Nanobody design against Streptomyces SsgA

The target was an SsgA family sporulation/cell division regulator from Streptomyces.

Target sequence: MKSCVDHMLDMELVSPLGVRVVVPTQLLYRTQDPLAVELLFHNSVHGLTPWIFARDLLTEGTRTPSGSGDVRIWPTGSRPTSLLHLLLSSPHGSAHLTAPLPAVERWLCRTYRLVPPGSESDALDLDTDLGRFLDGGR

Starting nanobody, numbered sequentially along the chain: QVQLVETGGGLVQPGGSLKLSCAASGSTISTYTLGWYRQAPGKQRELVATMTASGYTFSEDSVKGRFTISRDNAKNTVYLQMNSLKPEDTAVYYCNAYDDDTDPEDYWGQGTQVTVSS

A model of the two together, with the target as the first chain:
């Protein structure tokens, strides 16, 4: 069954000068790609900027520092003001964002209720997946 | 607990307009992020438009300029004004509400059918 878990929250972009800019961010999870999450950062000038990475990487990052290279995630603080940090790197530069940790945790919990840990391969439809390969969605 | 009920769907000609309403009960929605989603047969549910409690709005590219989300906190109601409707807008439209600070649950309506056909 095709389904998604969609959630909008405000993140903050931390600049080198300490200026914080609010970045509305869409959290997306789709059963058609059950191992991954997508973060869409809303920029009023440039539109949407997508980042896609492992769901389990994000989940680990809510508990302890996770990731290396292009995506690094770690928690700080304690409830209710705990934060999730994301350091996203590309050839064009890097961005440091923060989000309310409890909101990200609740959204992840919803994704795991839809597709439980360890059952991600069961969520895939072989006929649908073959169609995506043939259509060039590799 | 929040209960959401969508109304205003129906059959409309291409180029026509509809205004969807979503009445909330059980709690005030003034601090909630509100959204309209749609699902066509055989497709996944997709975001159409959303409005945060602080007033940030977003509309999906396929409906930008044609659909407008709004809220009336006094009536505890969120709206979707749909103009210049096209056959590809045919779907069941769902209202969604959540507040990450106060409520662990997301709430969904039952949906209202919009059919754009000549």
């Amino acid at each position: 069954m095709k389904s998604c878990v969609d959630h909008m929250l405000d993140m903050e972009l931390v600049s080198p000068l300490g200026v914080r800019v609010v970045v509305p961010t869409q959290l997306l999870y789709r059963t058609q790609d059950p191992l991954a999450v997508e973060l869409l950062f809303h920029n009023s000038v440039h539109g949407l900027t997508p980042w896609i990475f492992a769901r389990d990487l994000l989940t680990e990052g809510t508990r302890t520092p996770s990731g290396s290279g292009d995506v690094r995630i770690w928690p700080t603080g304690s409830r209710p003001t705990s934060l999730l940090h994301l350091l996203l790197s590309s050839p064009h530069g890097s961005a440091h964002l923060t989000a309310p940790l409890p909101a990200v945790e609740r959204w992840l919990c919803r994704t795991y209720r839809l597709v439980p840990p360890g059952s991600e391969s069961d969520a895939l439809d072989l006929d649908t997946d073959l169609g995506r390969f043939l259509d060039g969605g590799r | 607990q929040v209960q959401l009920v969508e109304t205003g769907g129906g059959l409309v000609q291409p180029g026509g307009s509809l205004k969807l309403s979503c009445a909330a009960s059980g709690s005030t929605i003034s601090t909630y992020t509100l959204g309209w989603y749609r699902q066509a047969p055989g497709k996944q549910r997709e975001l159409v438009a959303t409005m945060t409690a602080s007033g940030y709005t977003f509309s999906e590219d396929s409906v930008k300029g044609r659909f407008t989300i709004s809220r009336d906190n006094a009536k505890n109601t969120v709206y979707l004004q749909m103009n210049s409707l096209k056959p590809e807008d045919t779907a069941v439209y769902y209202c969604n509400a959540y507040d990450d600070d106060t409520d662990p649950e997301d709430y969904w309506g039952q949906g209202t059918q919009v059919t754009v056909s000549s």

All structures, and all effects of changes on binding, were computed rather than measured.

Step 1. For the S54→N and D100→T variant, predicted affinity fell relative to the starting baseline. In CDR3, D100 had hydrogen-bonded to target H7 and rested against target A103, while S54 in CDR2 had no steady partner. The variant could not be placed reliably, so losing the aspartate was only a plausible cause.

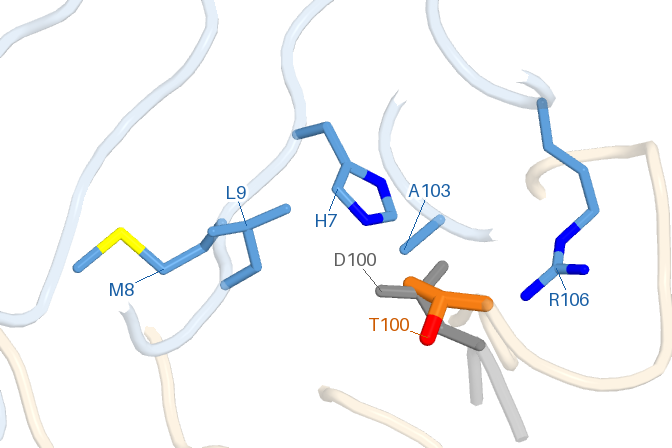
D100→T near target H7, A103 and R106, with the old side chain gray, the new one orange and target residues blue. The close-ups each come from a single predicted structure, whose polar contacts are dashed; the text counts only contacts that most of the models share.

Step 2. Here F58→Y, D100→E and D106→T were examined, and predicted binding was diminished. F58 in CDR2 had lain against target H42 and L48, and D106 in CDR3 had formed a salt bridge with target R110. Removing that charge or lengthening residue 100 may have hurt, but no dependable complex emerged.

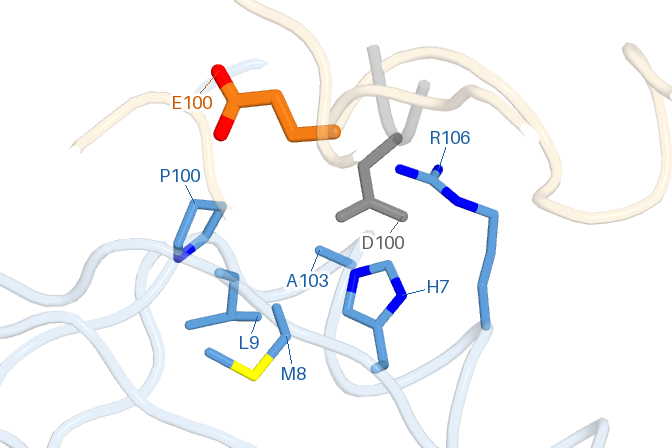
D100→E beside target H7, A103 and R106.

Step 3. Once Y56→H and D100→S were in the sequence, expected affinity was lower. Y56 in CDR2 had touched target P24 and hydrogen-bonded to target H42. Both replacements were smaller and perhaps fell short of the old partners, although their placement was uncertain.

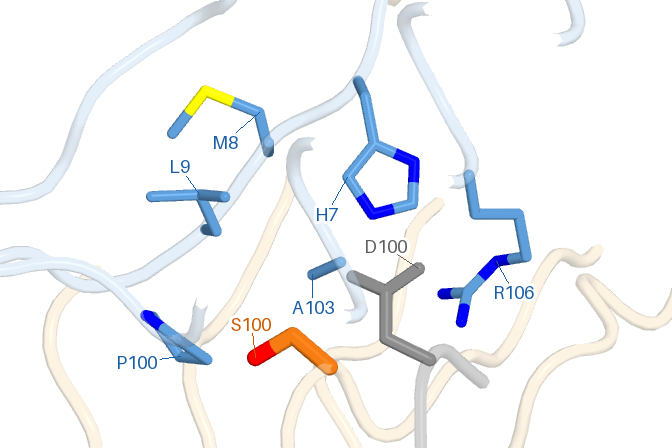
D100→S beside target H7, P100 and A103.

Step 4. The T33→Y, T52→I and F58→M variant was predicted to be less able to bind. T33 in CDR1 and T52 in CDR2 had only grazed target M8. Added bulk there, or loss of the F58 ring beside target H42, could have been responsible; the model gave no trustworthy arrangement.

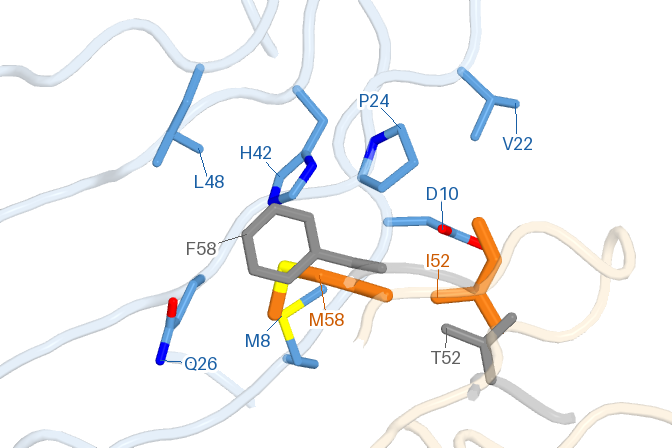
F58→M and T52→I near target M8, D10, H42 and L48.

Step 5. With T50→S, Y98→E and D106→P, predicted affinity rose sharply, and this became the baseline. In CDR3, Y98 had contacted target H7 and the M8 backbone; E98 stayed against H7 and formed a salt bridge with target R106. Residue 106 traded its bridge to target R110 for contact with R106, and S50 in CDR2 settled against target M8. The binder shifted, bringing T33 onto target H7 and T52 onto target M8 and L9, while losing framework contacts with target D6 and Q32 and the hydrogen bond to target H42. The new charge pairing and closer CDR2 fit probably helped, but no change was isolated.

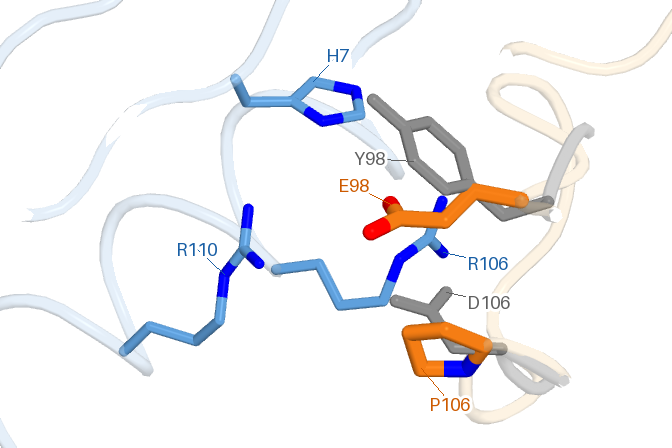
Y98→E and D106→P near target H7, R106 and R110, with the old binder laid onto the new pose.

Step 6. S54→A and D103→P were examined, and modelled binding was greatly diminished. S54 had come to hydrogen-bond with target D10 through both backbone and side chain, and D103 in CDR3 had paired with target R79. The variant found no clear binding mode, possibly because it lacked both the hydroxyl and the charge.

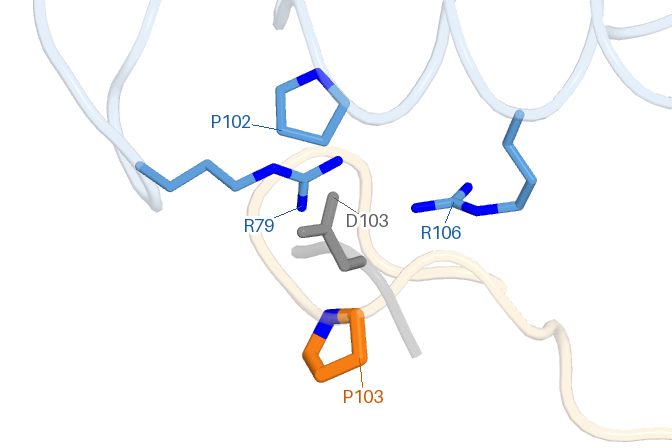
D103→P beside target R79, P102 and R106.

Step 7. Once T52→D and D101→S were introduced, predicted affinity was much lower. T52 had lain along target M8, L9 and D10, hydrogen-bonding to D10, whereas D101 in CDR3 was peripheral. An aspartate beside D10 would likely be repelled, though no reliable structure showed this.

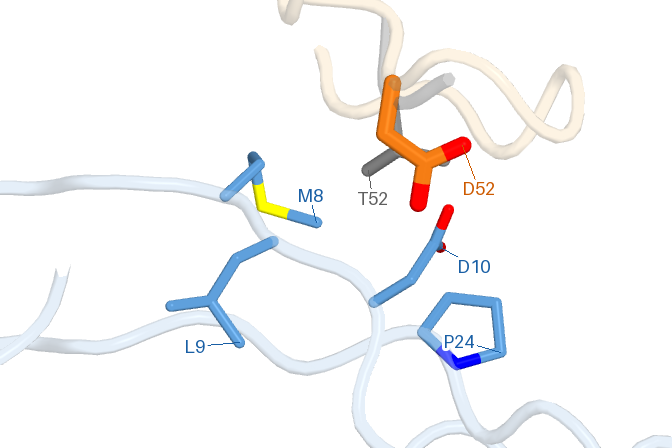
T52→D near target M8, L9 and D10, with the variant laid onto the earlier pose.

Step 8. T33→I and D101→A were expected to leave the binder far less able to bind. T33 had leaned on target H7, while D101 had merely skimmed target P80, P100 and P102. The larger, nonpolar isoleucine may have fitted poorly beside the histidine, but the new contacts remained unresolved.

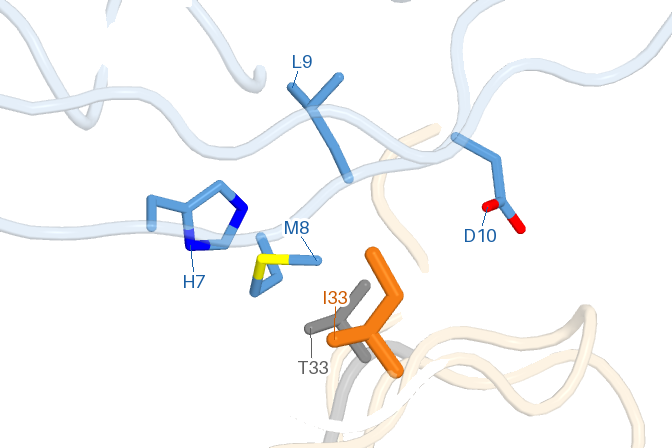
T33→I beside target H7, M8, L9 and D10.

Step 9. For the S54→Y and F58→V variant, computed affinity fell steeply. Tyrosine may have been too large to reproduce serine's bond to target D10, and valine too short to reach target M8 and Q26 as F58 had. The binder's position was too uncertain to check either idea.

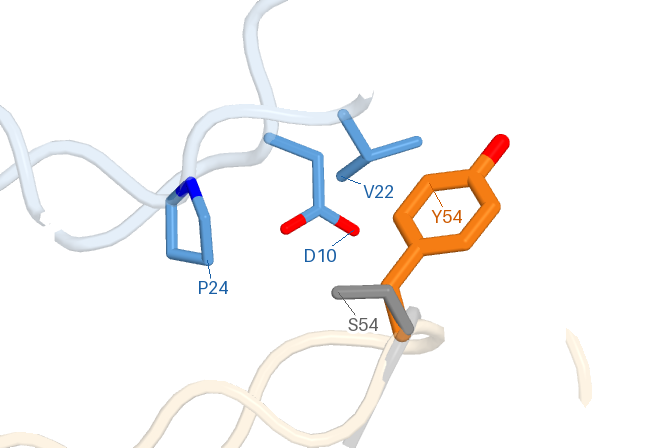
S54→Y near target D10, V22 and P24, with the variant laid onto the earlier pose.

Step 10. Here Y56→I and E98→R were examined, and predicted binding was strongly diminished. Y56 had covered target M8, P24 and H42, and E98 had paired with target R106. No convincing complex formed, plausibly because the ring was gone and arginine would face another positive charge.

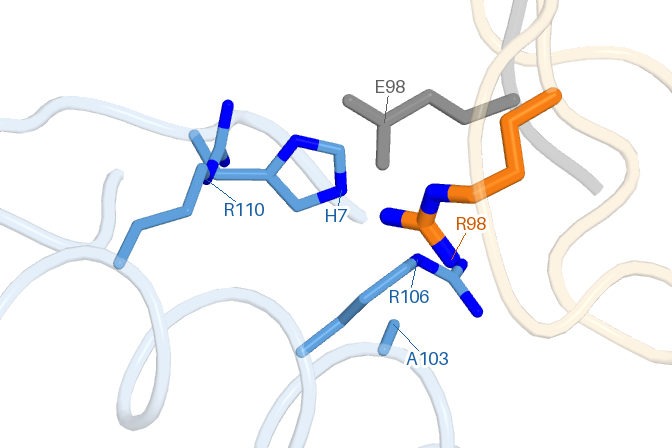
E98→R near target H7, R106 and R110, with the variant laid onto the earlier pose.

Step 11. Once D101→A and P104→Y were in CDR3, expected affinity was much higher, and both were kept. A101, like the aspartate, only brushed target P80, P100 and P102. Residue 104 went from slight contact with target R106 to a backbone hydrogen bond, and binder Y56 regained its bond to target H42. Replacing proline may have let the loop adjust, and alanine may have suited the nonpolar prolines. Its presence here also pointed to T33→I as the likelier problem in step 8.

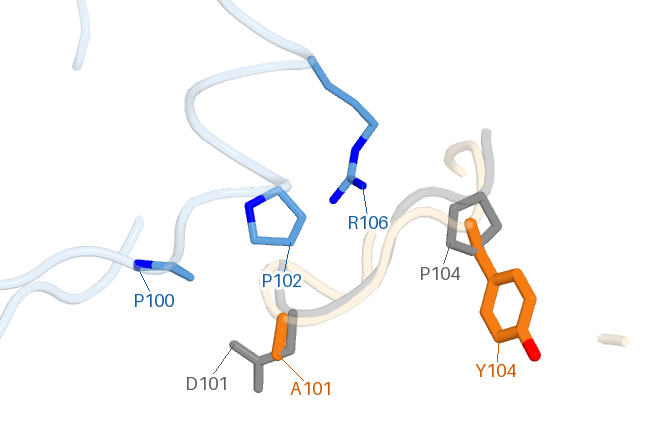
D101→A and P104→Y beside target P100, P102 and R106.

Step 12. The Y104→L and P106→M variant was predicted to be far less able to bind. L104 kept the backbone bond to target R106. M106 reached target R110, where proline had lightly touched R106, and framework Q44 lost a hydrogen bond to target S3. These differences hardly explained the drop; proline's rigidity at 106 may have mattered.

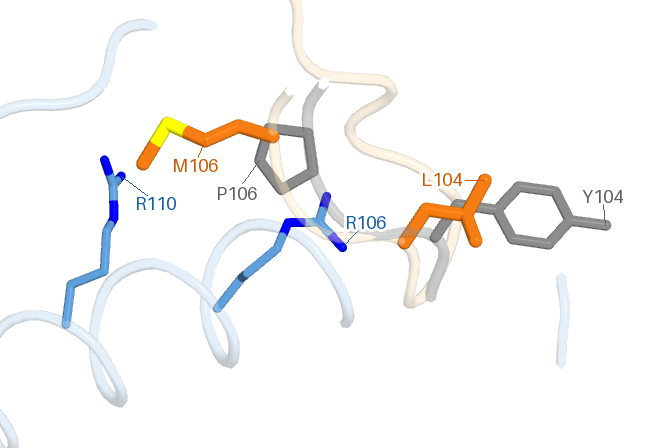
Y104→L and P106→M beside target R106 and R110.

Step 13. With T52→W and D103→E, predicted affinity fell sharply. Tryptophan extended to target P24, T25 and H42, exchanging threonine's hydrogen bond to target D10 for bonds to the target backbone. Binder Y56 lost target M8, and binder F58 lost target Q26, while E103 kept the bridge to target R79. The bulky ring may have displaced its neighbours despite making broader contact itself.

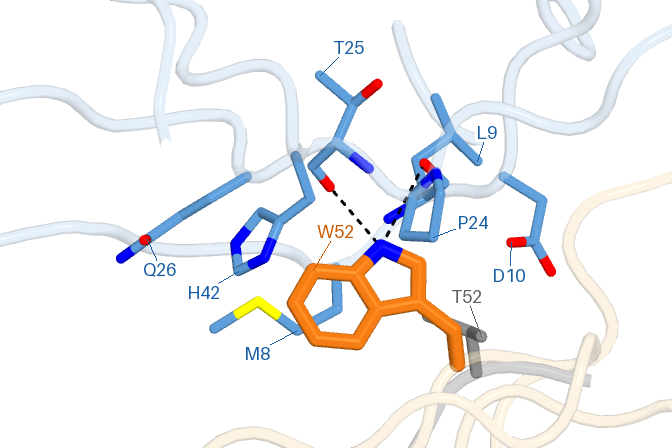
T52→W among target M8, L9, D10, P24, T25 and H42.

Step 14. A53→V and Y104→E were examined, and modelled binding was enhanced, making this the baseline. In CDR2, A53 had scarcely reached target D10, whereas V53 hydrogen-bonded to it through the backbone. E104 kept its backbone bond to target R106, and binder P106 closed against that arginine again. Valine may have repositioned the loop and glutamate may have suited the positive surroundings, although no new salt bridge appeared.

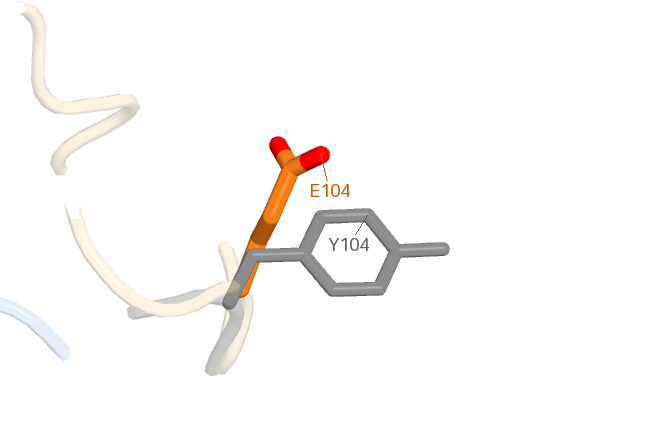
Y104→E, with no target residue close enough to be drawn.

Step 15. Once T33→N and Y56→N were present, computed affinity was much lower. Residue 33 moved from target H7 to a hydrogen bond with the M8 backbone, and residue 56 left target M8, P24 and H42 for D10. The binder shifted, with S54 losing its backbone bond to target D10 and F58 losing target Q26. The new polar contacts apparently did not compensate.

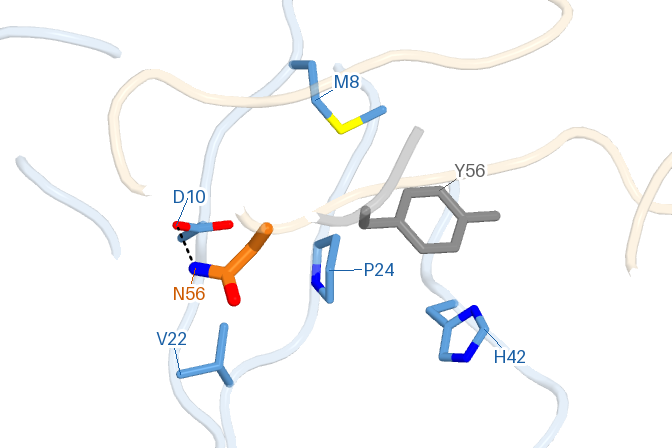
Y56→N near target M8, D10, P24 and H42.

Step 16. S54→N and P106→L were expected to leave the binder much less able to bind. N54 preserved serine's hydrogen bonding to target D10, but L106 made only glancing contact with target R106, and binder Y56 slipped off target M8. As in step 12, losing the proline was a possible cause.

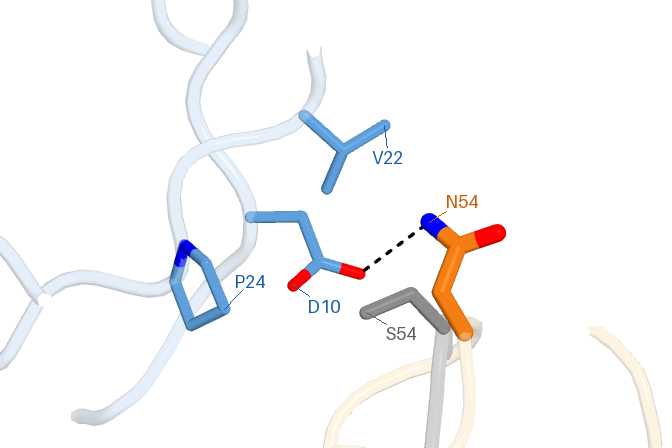
S54→N beside target D10, V22 and P24.

Step 17. For the S50→G, F58→L and E104→D variant, predicted affinity fell. Glycine largely gave up serine's contact with target M8, while L58 and D104 kept their predecessors' partners. Framework L47 came away from target D6, and binder P106 from target R106, suggesting a looser fit with the smaller side chains.

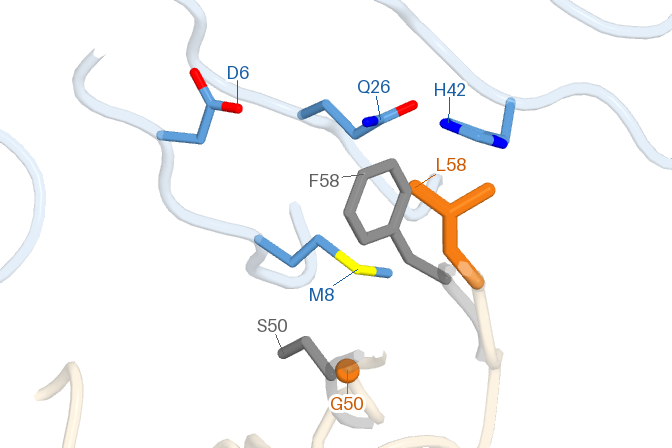
F58→L and S50→G near target D6, M8, Q26 and H42.

Step 18. Here S50→N and D103→P were examined, and predicted binding was greatly diminished. N50 still met target M8. P103 lay against target P102 and R106 but lacked the salt bridge to target R79, and binder L47 and P106 lost their contacts. The bridge may have been worth more than relief from the like charge of target E105, or proline may have distorted the loop.

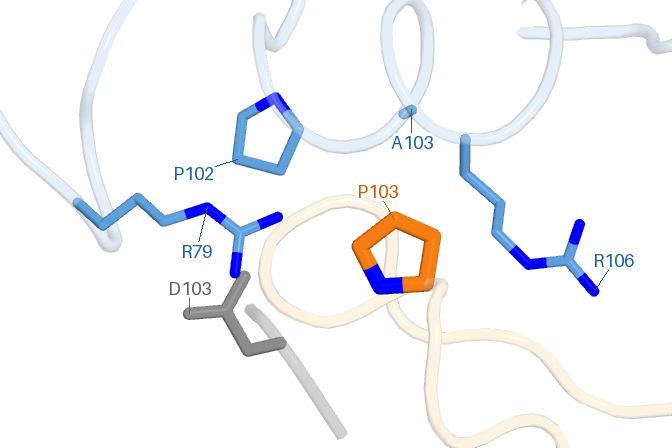
D103→P near target R79, P102 and R106, with the old binder laid onto the new pose.

The best design came from step 14 and was predicted to bind far better than the start. It carried T50→S, A53→V, Y98→E, D101→A, P104→E and D106→P.

Final sequence: QVQLVETGGGLVQPGGSLKLSCAASGSTISTYTLGWYRQAPGKQRELVASMTVSGYTFSEDSVKGRFTISRDNAKNTVYLQMNSLKPEDTAVYYCNAEDDATDEEPYWGQGTQVTVSS

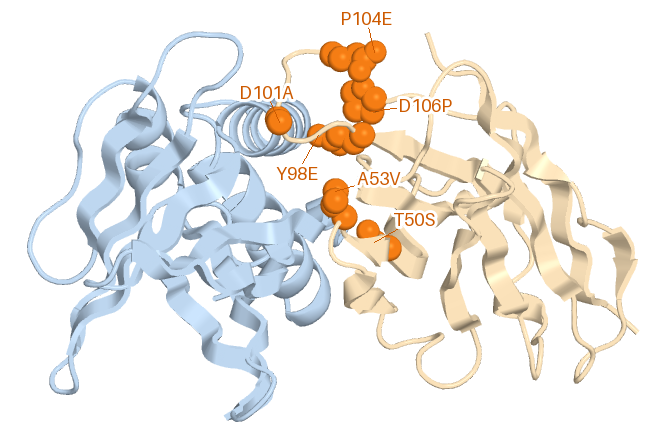
The final complex, with the target pale blue, the binder pale orange and side chains that differ from the start as orange spheres.

The predictions favored a binder that held both the target strand from H7 to D10 and the helix bearing R106. Along the strand, they favored small hydroxyl side chains: binder T33 at H7, S50 at M8, and T52 and S54 at D10, supported by the V53 backbone. Aromatic Y56 and F58 covered target M8, P24, Q26 and H42. In CDR3, the preferred design placed acidic E98 at target R106, D100 at target H7 and D103 at target R79. It also surrounded R106 with backbone hydrogen bonds from residues 99, 102 and 104, and kept alanine at 101 and proline at 106.

The predictions disfavored variants with bulk or negative charge at binder position 52, larger residues at 33 or 54, loss of the rings at 56 or 58, positive charge at 98, or proline at 103. Because every step combined changes, these preferences for single positions remained inferences.